Side-chain swaps in a minibinder against a Ktedonobacterales ATP-binding protein

The starting design is a 64-residue minibinder of four helices that lays its last helix across a largely helical, acid-rich face of the target, an ATP-binding protein from Ktedonobacterales. The structures and outcomes described here are all computational predictions, likely but not verified by any measurement.

Target sequence: MFPMKKLLIICGISFAGKSTLARALTERFHYPEVDVDEVKYELYGSAIQDEELRPEDWERTYAETDQRIEHYLQAGKSVVDASRYFTKQERELARRIAMSQNAELVTIFVDTPKAVAQQRLLANRENPARRNVTDADFAAILEAMEPPTADEQPLVLPYGEQIEHWIARNISALS

Starting design: MKEYVSFEDLLDYFKNNKKMRKFIKKLEKEYGKEISTDEFVEAVRENLSSQDLYNAYMALYILQ

Predicted starting complex, target first:
Amino acid sequence: MFPMKKLLIICGISFAGKSTLARALTERFHYPEVDVDEVKYELYGSAIQDEELRPEDWERTYAETDQRIEHYLQAGKSVVDASRYFTKQERELARRIAMSQNAELVTIFVDTPKAVAQQRLLANRENPARRNVTDADFAAILEAMEPPTADEQPLVLPYGEQIEHWIARNISALS
Amino acid sequence: MKEYVSFEDLLDYFKNNKKMRKFIKKLEKEYGKEISTDEFVEAVRENLSSQDLYNAYMALYILQ
């Protein structure tokens, strides 16, 4: 019996720890990762400013991102995307992609309190390890974030649980 | 990408985003039933955050 290939989507607010979990999954299971920002820079150059992009440029970026997910699934590979999926409608798009490729959608929610994420954002401003997020952008993410509902059957990473322990107890859903 | 998007579709998409819904309702009073995608994007770019702009682009992608 071969396990079904998976589309693993990781959602949560900025600085919740999505990138750390995505890296752990890609390293542990050798899953490729797709990131909408990396696609944007590949198509338009790493110096591109968001104000220079038009709606059709974003349509192309999203379509290319989805096509890369489809390509990995068609090749029989599970794939991780932690770069989108704030809303239920975004996650429903991912569900349709997974279904079209005979893959299982695995929805993962990194449940970090906003106060902790905000502390990490402030620490990153002082000693940057990743791209800064403005207060306005952080507030907009909080406003847009729709935590997965029970009908989405999310795997939840609670604040304070070590990632390797969490992976071990969820290993059958992740592998 | 469609040339126009209806405010009905935008308000449904953003039903759980109070800030964006308030902004979209303001635009609806000015424009009527629909707005061009270029004008919607420009309004968001000029008045809201970069993240709100990303969210607007995703909405337009899903609603096409």
């Amino acid at each position: 019996m071969f396990p079904m290939k998976k589309l693993l989507i990781i959602c949560g607010i900025s600085f919740a720890g999505k990138s750390t979990l995505a890296r752990a999954l890609t390293e542990r299971f050798h899953y490729p990762e797709v990131d909408v920002d990396e696609v944007k820079y590949e198509l338009y150059g790493s110096a591109i400013q968001d104000e220079e992009l038009r709606p059709e440029d974003w349509e192309r970026t999203y379509a290319e991102t989805d096509q890369r997910i489809e390509h990995y699934l068609q090749a029989g590979k599970s794939v991780v995307d932690a770069s989108r999926y704030f809303t239920k409608q975004e996650r429903e798009l991912a569900r349709r992609i997974a279904m079209s490729q005979n893959a299982e959608l695995v929805t993962i929610f990194v449940d970090t309190p906003k106060a902790v994420a905000q502390q990490r954002l402030l620490a990153n401003r002082e000693n940057p390890a990743r791209r800064n997020v403005t207060d306005a952008d952080f507030a907009a993410i909080l406003e847009a974030m729709e935590p997965p509902t029970a009908d989405e059957q999310p795997l939840v990473l609670p604040y304070g649980e070590q990632i390797e322990h969490w992976i071990a107890r969820n290993i059958s859903a992740l592998s | 990408m469609k040339e126009y998007v209806s405010f009905e579709d935008l308000l449904d998409y953003f039903k759980n985003n109070k800030k964006m819904r308030k902004f979209i309702k303001k635009l609806e009073k000015e424009y009527g039933k629909e707005i061009s995608t270029d004008e919607f994007v420009e309004a968001v770019r000029e008045n809201l955050s970069s993240q709100d702009l990303y969210n607007a682009y995703m909405a337009l992608y899903i609603l096409q």

Along the binder's fourth helix, Gln51 rests against the target's Asp137, Ala140 and Ile141. Binder Tyr54 and Tyr57 meet target Trp58, while binder Met58 and Tyr61 meet target Tyr62. To one side, the binder's stretch from Asn16 to Lys19 hydrogen-bonds to the target's Glu143 and Glu146. Each variant is made from the running best and compared with it, and swaps always refer to binder positions.

The first variant, D52E/M58T, ranks better than the start. The longer Glu52 settles against target Ala140, which the aspartate only grazed. Thr58 gives up the methionine's contact with target Arg84, but stays against Tyr62 and Glu90 and adds a hydrogen bond to Tyr62. A short side chain with a hydroxyl may suit this partly polar spot, although the gain cannot be assigned to either swap alone. Both are carried forward.

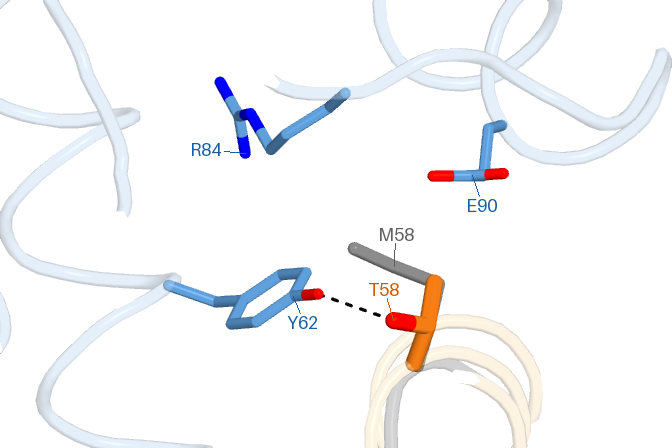
M58T beside target Tyr62, Arg84 and Glu90, with the old side chain in gray, the new one in orange and the target's residues in blue. Only one of the repeated predictions is pictured each time, with dashes for its possible hydrogen bonds; some don't hold up in repeat predictions, and the text doesn't count them.

S49V/Y61V is predicted to be harmless, with no net gain. Val49 adds contact with target Asp137 to that with Ala136. Val61 loses the tyrosine's hydrogen bond to target Asp66 and its reach to Ala63 and Leu93, but lies against Trp58, Glu59 and Tyr62. Either the large ring contributes little or the swaps offset each other. The running best is unchanged.

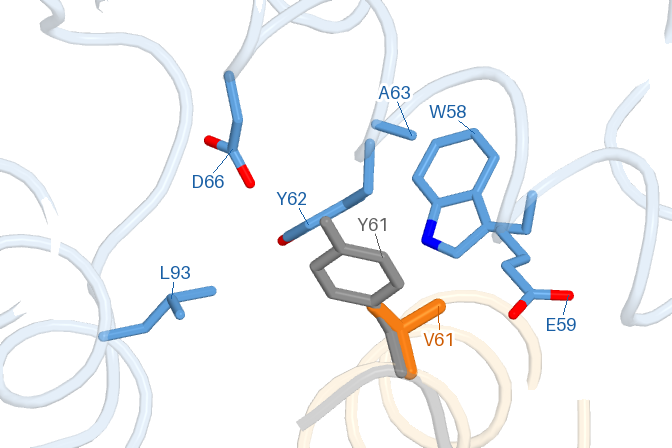
Y61V among target Trp58, Glu59, Tyr62, Ala63, Asp66 and Leu93.

With Y57W, the design ranks about level with the running best. The tyrosine hydrogen-bonded to the backbone of target Leu53. The tryptophan loses that bond and the contact with target Arg54, but spreads over Asp50, Leu53, Pro55 and Trp58. Broader packing may make up for the lost bond, and Tyr57 stays.

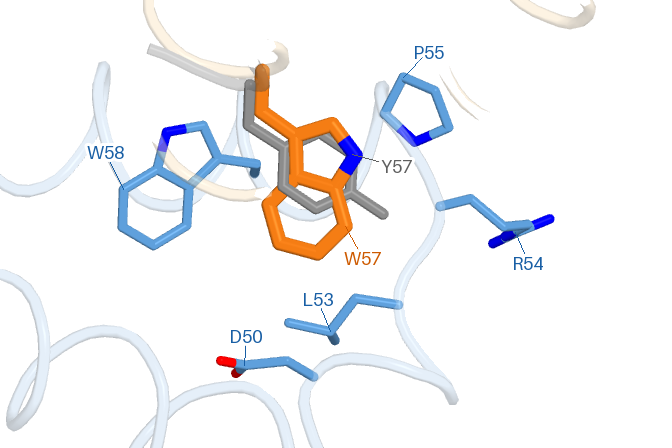
Y57W with target Asp50, Leu53, Arg54, Pro55 and Trp58.

Y54R is expected to help. The tyrosine lay against target Trp58 and hydrogen-bonded to Tyr62. Arginine keeps the Trp58 contact and forms salt bridges with target Asp37 and Asp50. Its long stem can lie along a ring while its guanidinium group pairs with carboxylates, which apparently outweighs the repulsion from target Lys40 nearby. The running best now carries D52E/Y54R/M58T.

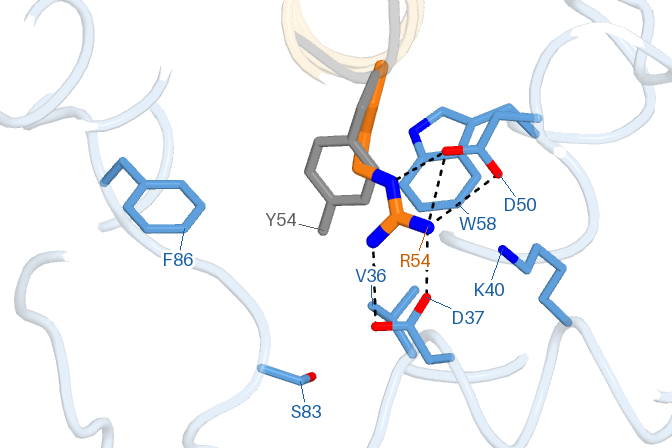
Y54R with target Asp37, Lys40, Asp50 and Trp58 among the surrounding residues.

The variant T58W/Q64H ranks worse. Thr58, which in the running best hydrogen-bonds to target Trp58, gives way to an indole that touches Tyr62, Arg84 and Leu93 and hydrogen-bonds to Glu90. His64 makes no lasting contact, and the glutamine had hardly any. Farther off, binder Tyr13 and Lys19 lose their hydrogen bonds to target Thr87 and Glu143, and binder Val41 leaves target Pro55. The bulky ring may shift the binder on its site, though a role for His64 cannot be excluded. Neither swap is kept.

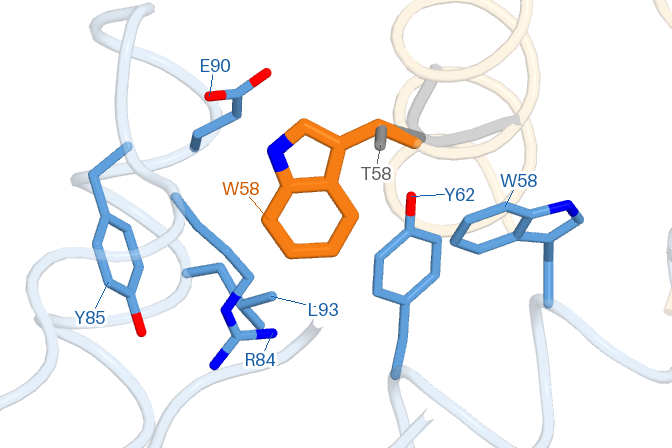
T58W among target Trp58, Tyr62, Arg84, Glu90 and Leu93.

T58K is predicted to be harmful. Lysine gains a salt bridge with target Glu90 but forfeits the hydrogen bond to target Trp58. Binder Tyr13 loses its bond to target Thr87, and binder Arg45 its bond to the backbone of target Leu53. Taken with the methionine and tryptophan results, this suggests that position 58 prefers a compact residue, even when a longer one finds a charged partner. Thr58 is retained.

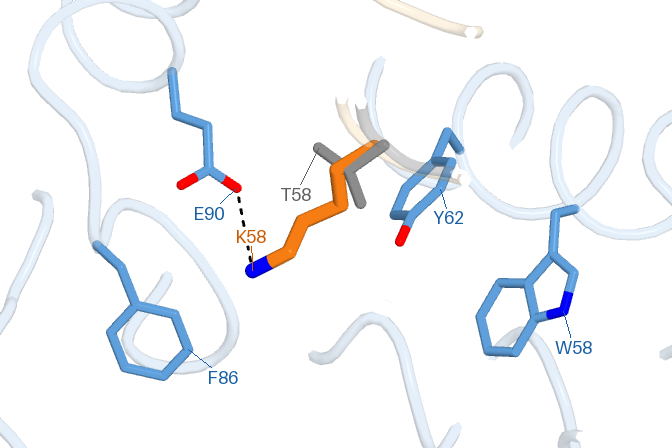
T58K near target Trp58, Tyr62, Phe86 and Glu90.

N16E is expected neither to help nor to hurt. Glutamate still touches target Glu146, but no longer hydrogen-bonds to it as the asparagine did. Placing one acid beside another carries no evident cost here, perhaps because this loop lies at the edge of the interface, where water can screen the charges. The swap is set aside.

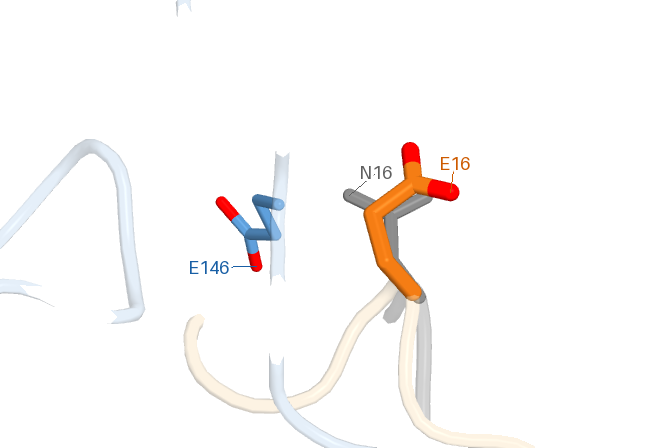
N16E next to target Glu146.

The swap L53K leaves the ranking essentially where it was. The binder's leucine leaned on target Glu51, and lysine turns that contact into a salt bridge. Meanwhile, binder Arg45 loses its hydrogen bonds to the backbone of target Glu51 and Leu53, so the new pairing may simply replace older ones. The binder keeps its leucine.

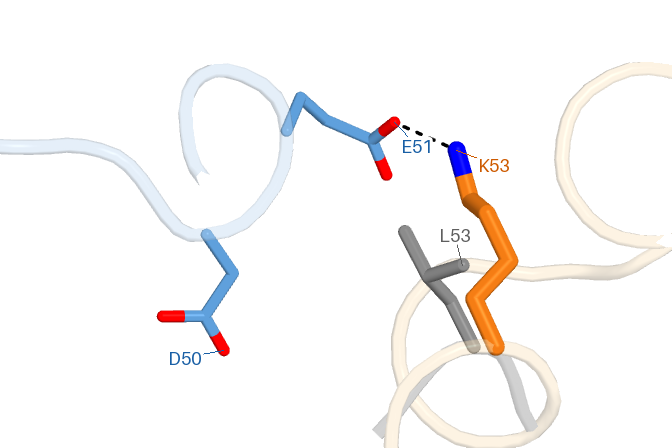
L53K beside target Asp50 and Glu51.

S50A/L53F is expected to hurt. Binder Ser50 made a hydrogen bond to target Glu51 and a backbone hydrogen bond to Asp137, whereas alanine only brushes these residues. Phe53 lies against target Asp50 and Glu51, and binder Arg45 loses its bond to the backbone of target Leu53. Removing a hydroxyl and adding a nonpolar ring both seem ill suited to this acidic patch, but their effects cannot be separated. The pair is dropped.

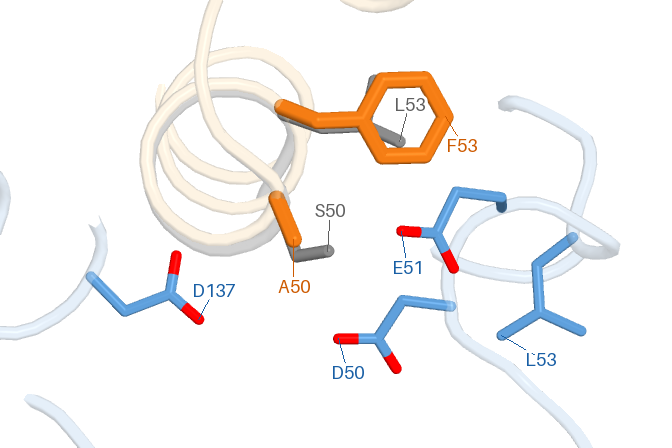
L53F and S50A with target Asp50, Glu51, Leu53 and Asp137.

E52D/R54Y, which restores the starting residues at these positions, ranks worse. Asp52 falls almost out of reach of target Ala140. Tyr54 still lies on target Trp58 and finds a hydrogen bond to the backbone of Ser83, but the salt bridges with Asp37 and Asp50 are gone. This agrees with the earlier gain from arginine alone, while leaving the contribution of position 52 uncertain. The running best keeps Glu52 and Arg54.

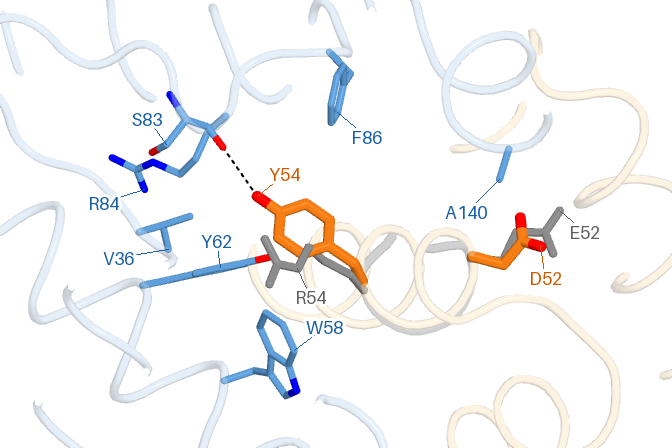
R54Y and E52D with target residues including Trp58, Tyr62, Ser83 and Ala140.

The variant N17K/S49W is predicted to be severely harmful. Binder Asn17 had rested against target Glu143, and Ser49 against Ala136. The model cannot place this variant reliably on the target, so there are no new contacts to interpret. Tryptophan may be too large for a loop position that accepted valine, but Lys17 could also be responsible. Both swaps are discarded.

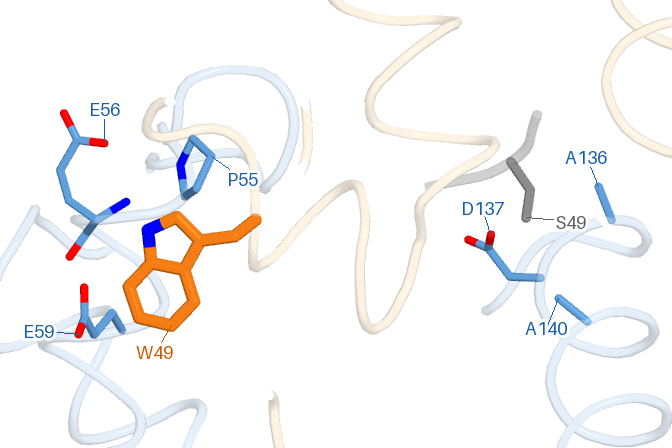
S49W, with the variant laid onto the earlier design's pose, shown with target residues including Ala136, Asp137 and Ala140.

Q51Y/R54K ranks below the running best. Tyr51 preserves the glutamine's contacts and extends to target Phe86 and Ala144, although neighboring binder Ser50 loses its hydrogen bond to target Glu51. Lys54 pairs with target Asp37 but no longer with Asp50, and remains close to Lys40. A lysine's small amino group probably spans the acids less well than a guanidinium does, though Tyr51 may share in the loss. Neither is carried forward.

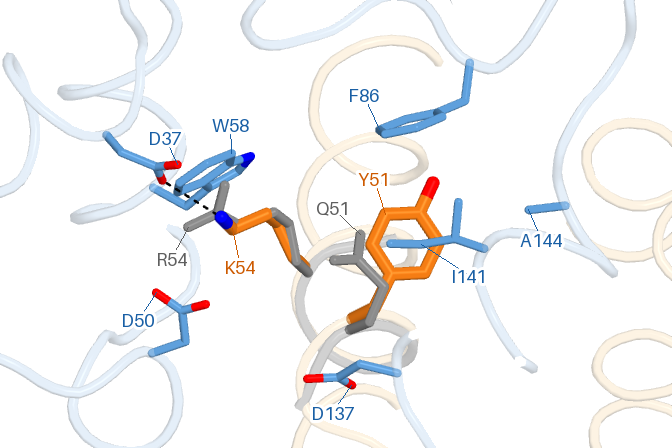
Q51Y and R54K with target Asp37, Asp50, Trp58, Phe86, Asp137, Ile141 and Ala144.

Y57Q is predicted to be harmless. In the running best, the tyrosine hydrogen-bonds to the backbone of target Asp50 and Leu53 and covers target Leu53, Arg54, Pro55 and Trp58. Glutamine retains only the Trp58 contact. The contacts do not explain why so large a loss costs so little, although tyrosine, tryptophan and glutamine all reach Trp58. With nothing gained, Tyr57 remains.

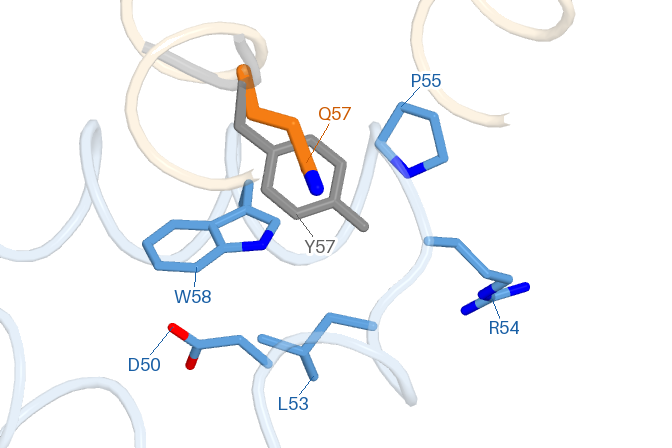
Y57Q against target Asp50, Leu53, Arg54, Pro55 and Trp58.

The pair N16S/Y61A ranks neither better nor worse. Ser16 touches target Glu146 without a hydrogen bond. Ala61 keeps contact with target Glu59 but leaves Tyr62, Ala63 and Leu93. Together with the earlier glutamate and valine, these residues suggest that neither the Asn16 hydrogen bond nor the Tyr61 ring is essential. The running best stands.

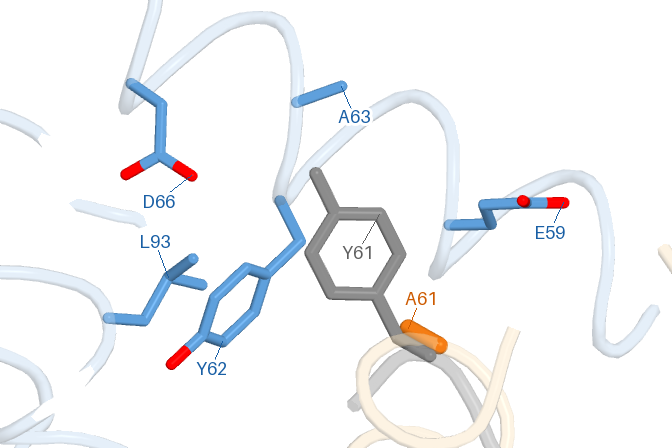
Y61A with target Glu59, Tyr62, Ala63, Asp66 and Leu93.

L53M is expected to make no real difference. Methionine lies against target Glu51 much as leucine does, while minor contacts elsewhere come and go. Since leucine, lysine and methionine rank alike, this position seems to ask little of a nonaromatic side chain of about this size. The swap is not adopted.

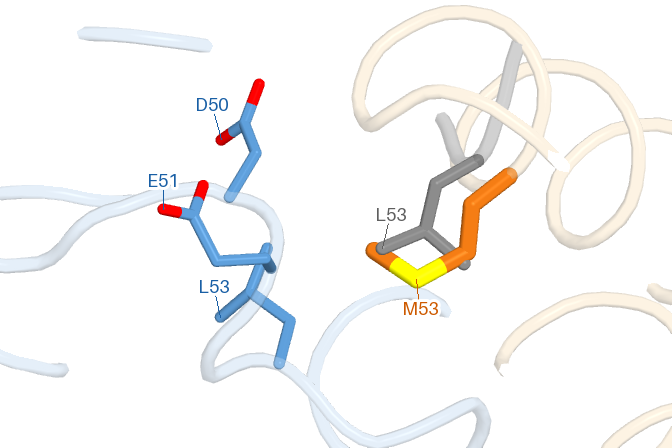
L53M near target Asp50, Glu51 and Leu53.

A variant carrying S50R ranks on a par with the running best. The serine's hydrogen bonds to target Glu51 and Asp137 disappear. Arginine lies along target Asp50 and Glu51 without forming a salt bridge, and comes near the like charge of target Arg131. New packing may balance these costs. The serine's bonds are evidently replaceable, so their loss need not explain the result for S50A/L53F. Ser50 is kept.

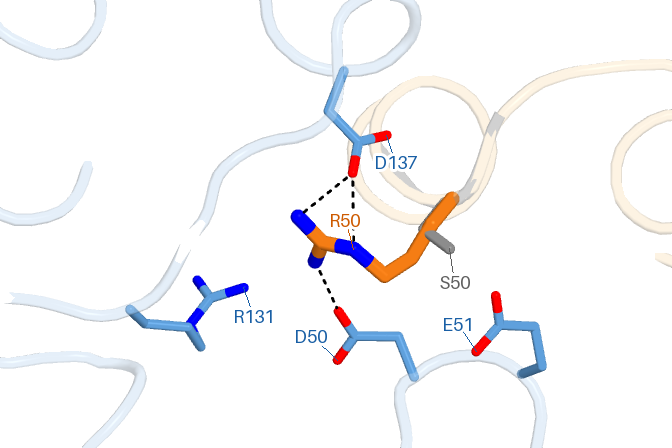
S50R among target Asp50, Glu51, Arg131 and Asp137.

N55F is predicted to be harmless but no improvement. The asparagine scarcely reached target Ala140 and Ala144, whereas phenylalanine covers a nonpolar patch of Phe86, Ala140, Ile141 and Ala144. The chemistry matches well, but binder Tyr13 and Lys19 lose their hydrogen bonds to target Thr87 and Glu143, which may cancel the benefit. Asn55 stays in place.

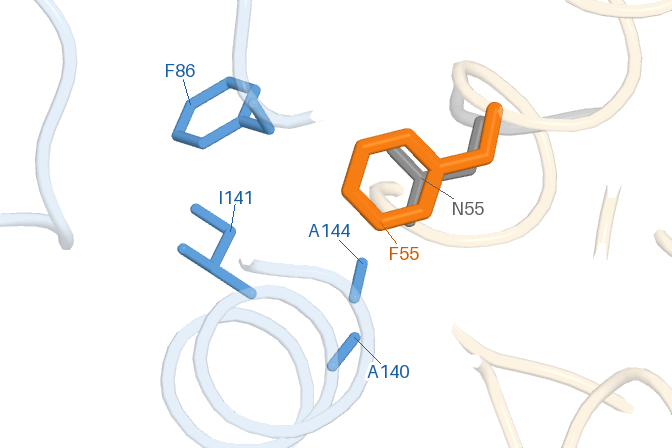
N55F at target Phe86, Ala140, Ile141 and Ala144.

R54F is expected to hurt. Phenylalanine maintains contact with target Trp58 and removes the like-charge approach to Lys40, but it cannot pair with Asp37 or Asp50. Some contacts of other binder residues with target Glu51 and Leu53 also lapse. This single swap supports the inference that arginine's advantage lies in its salt bridges, since every residue tried here touches Trp58. Arginine is retained.

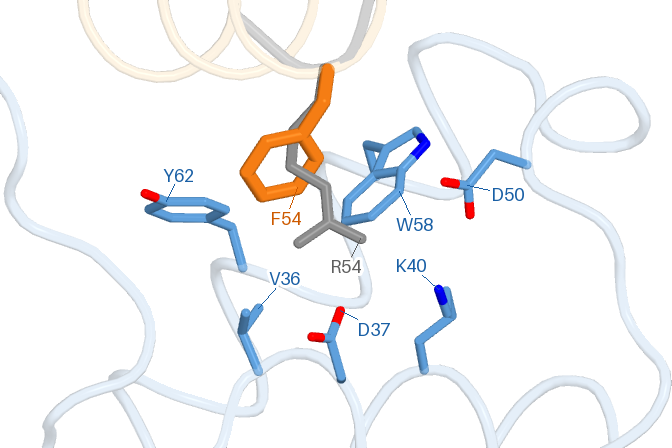
R54F with target Val36, Asp37, Lys40, Asp50, Trp58 and Tyr62.

The best design overall is therefore D52E/Y54R/M58T. It ranks far better than the start, and its interface is predicted with confidence.

Final design: MKEYVSFEDLLDYFKNNKKMRKFIKKLEKEYGKEISTDEFVEAVRENLSSQELRNAYTALYILQ

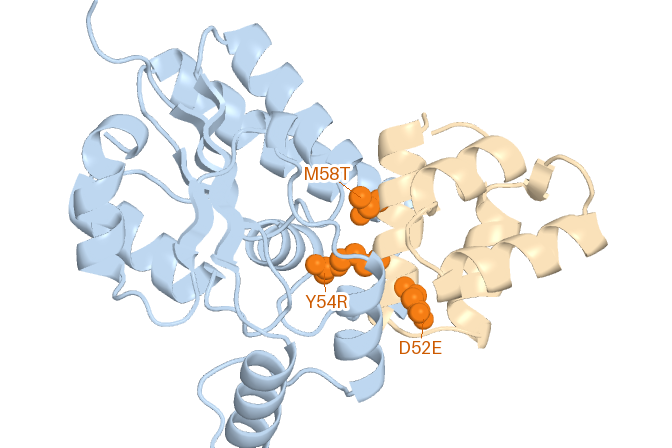
The whole final complex, with the target in pale blue, the binder in pale orange and the side chains that differ from the start as orange spheres.

Against this target, the predictions favor an interface carried by the binder's fourth helix. The clearest preference is for arginine at position 54, lying along target Trp58 and bridging Asp37 and Asp50. Aromatic residues rank worse there, as does lysine in the one pairing tested. Position 58 appears to suit a small polar residue such as threonine, beside target Trp58, Tyr62 and Glu90. Glutamate at 52, reaching target Ala140, belongs to the favored combination, though its separate value is unknown.

Binder positions 16, 55, 57 and 61 tolerate quite different side chains, and 53 accepts leucine, lysine or methionine. The predictions argue against long or bulky residues at 58 and against the pairs S50A/L53F, Q51Y/R54K and especially N17K/S49W. More generally, they give little reward for added surface or an added salt bridge when existing hydrogen bonds are lost in exchange.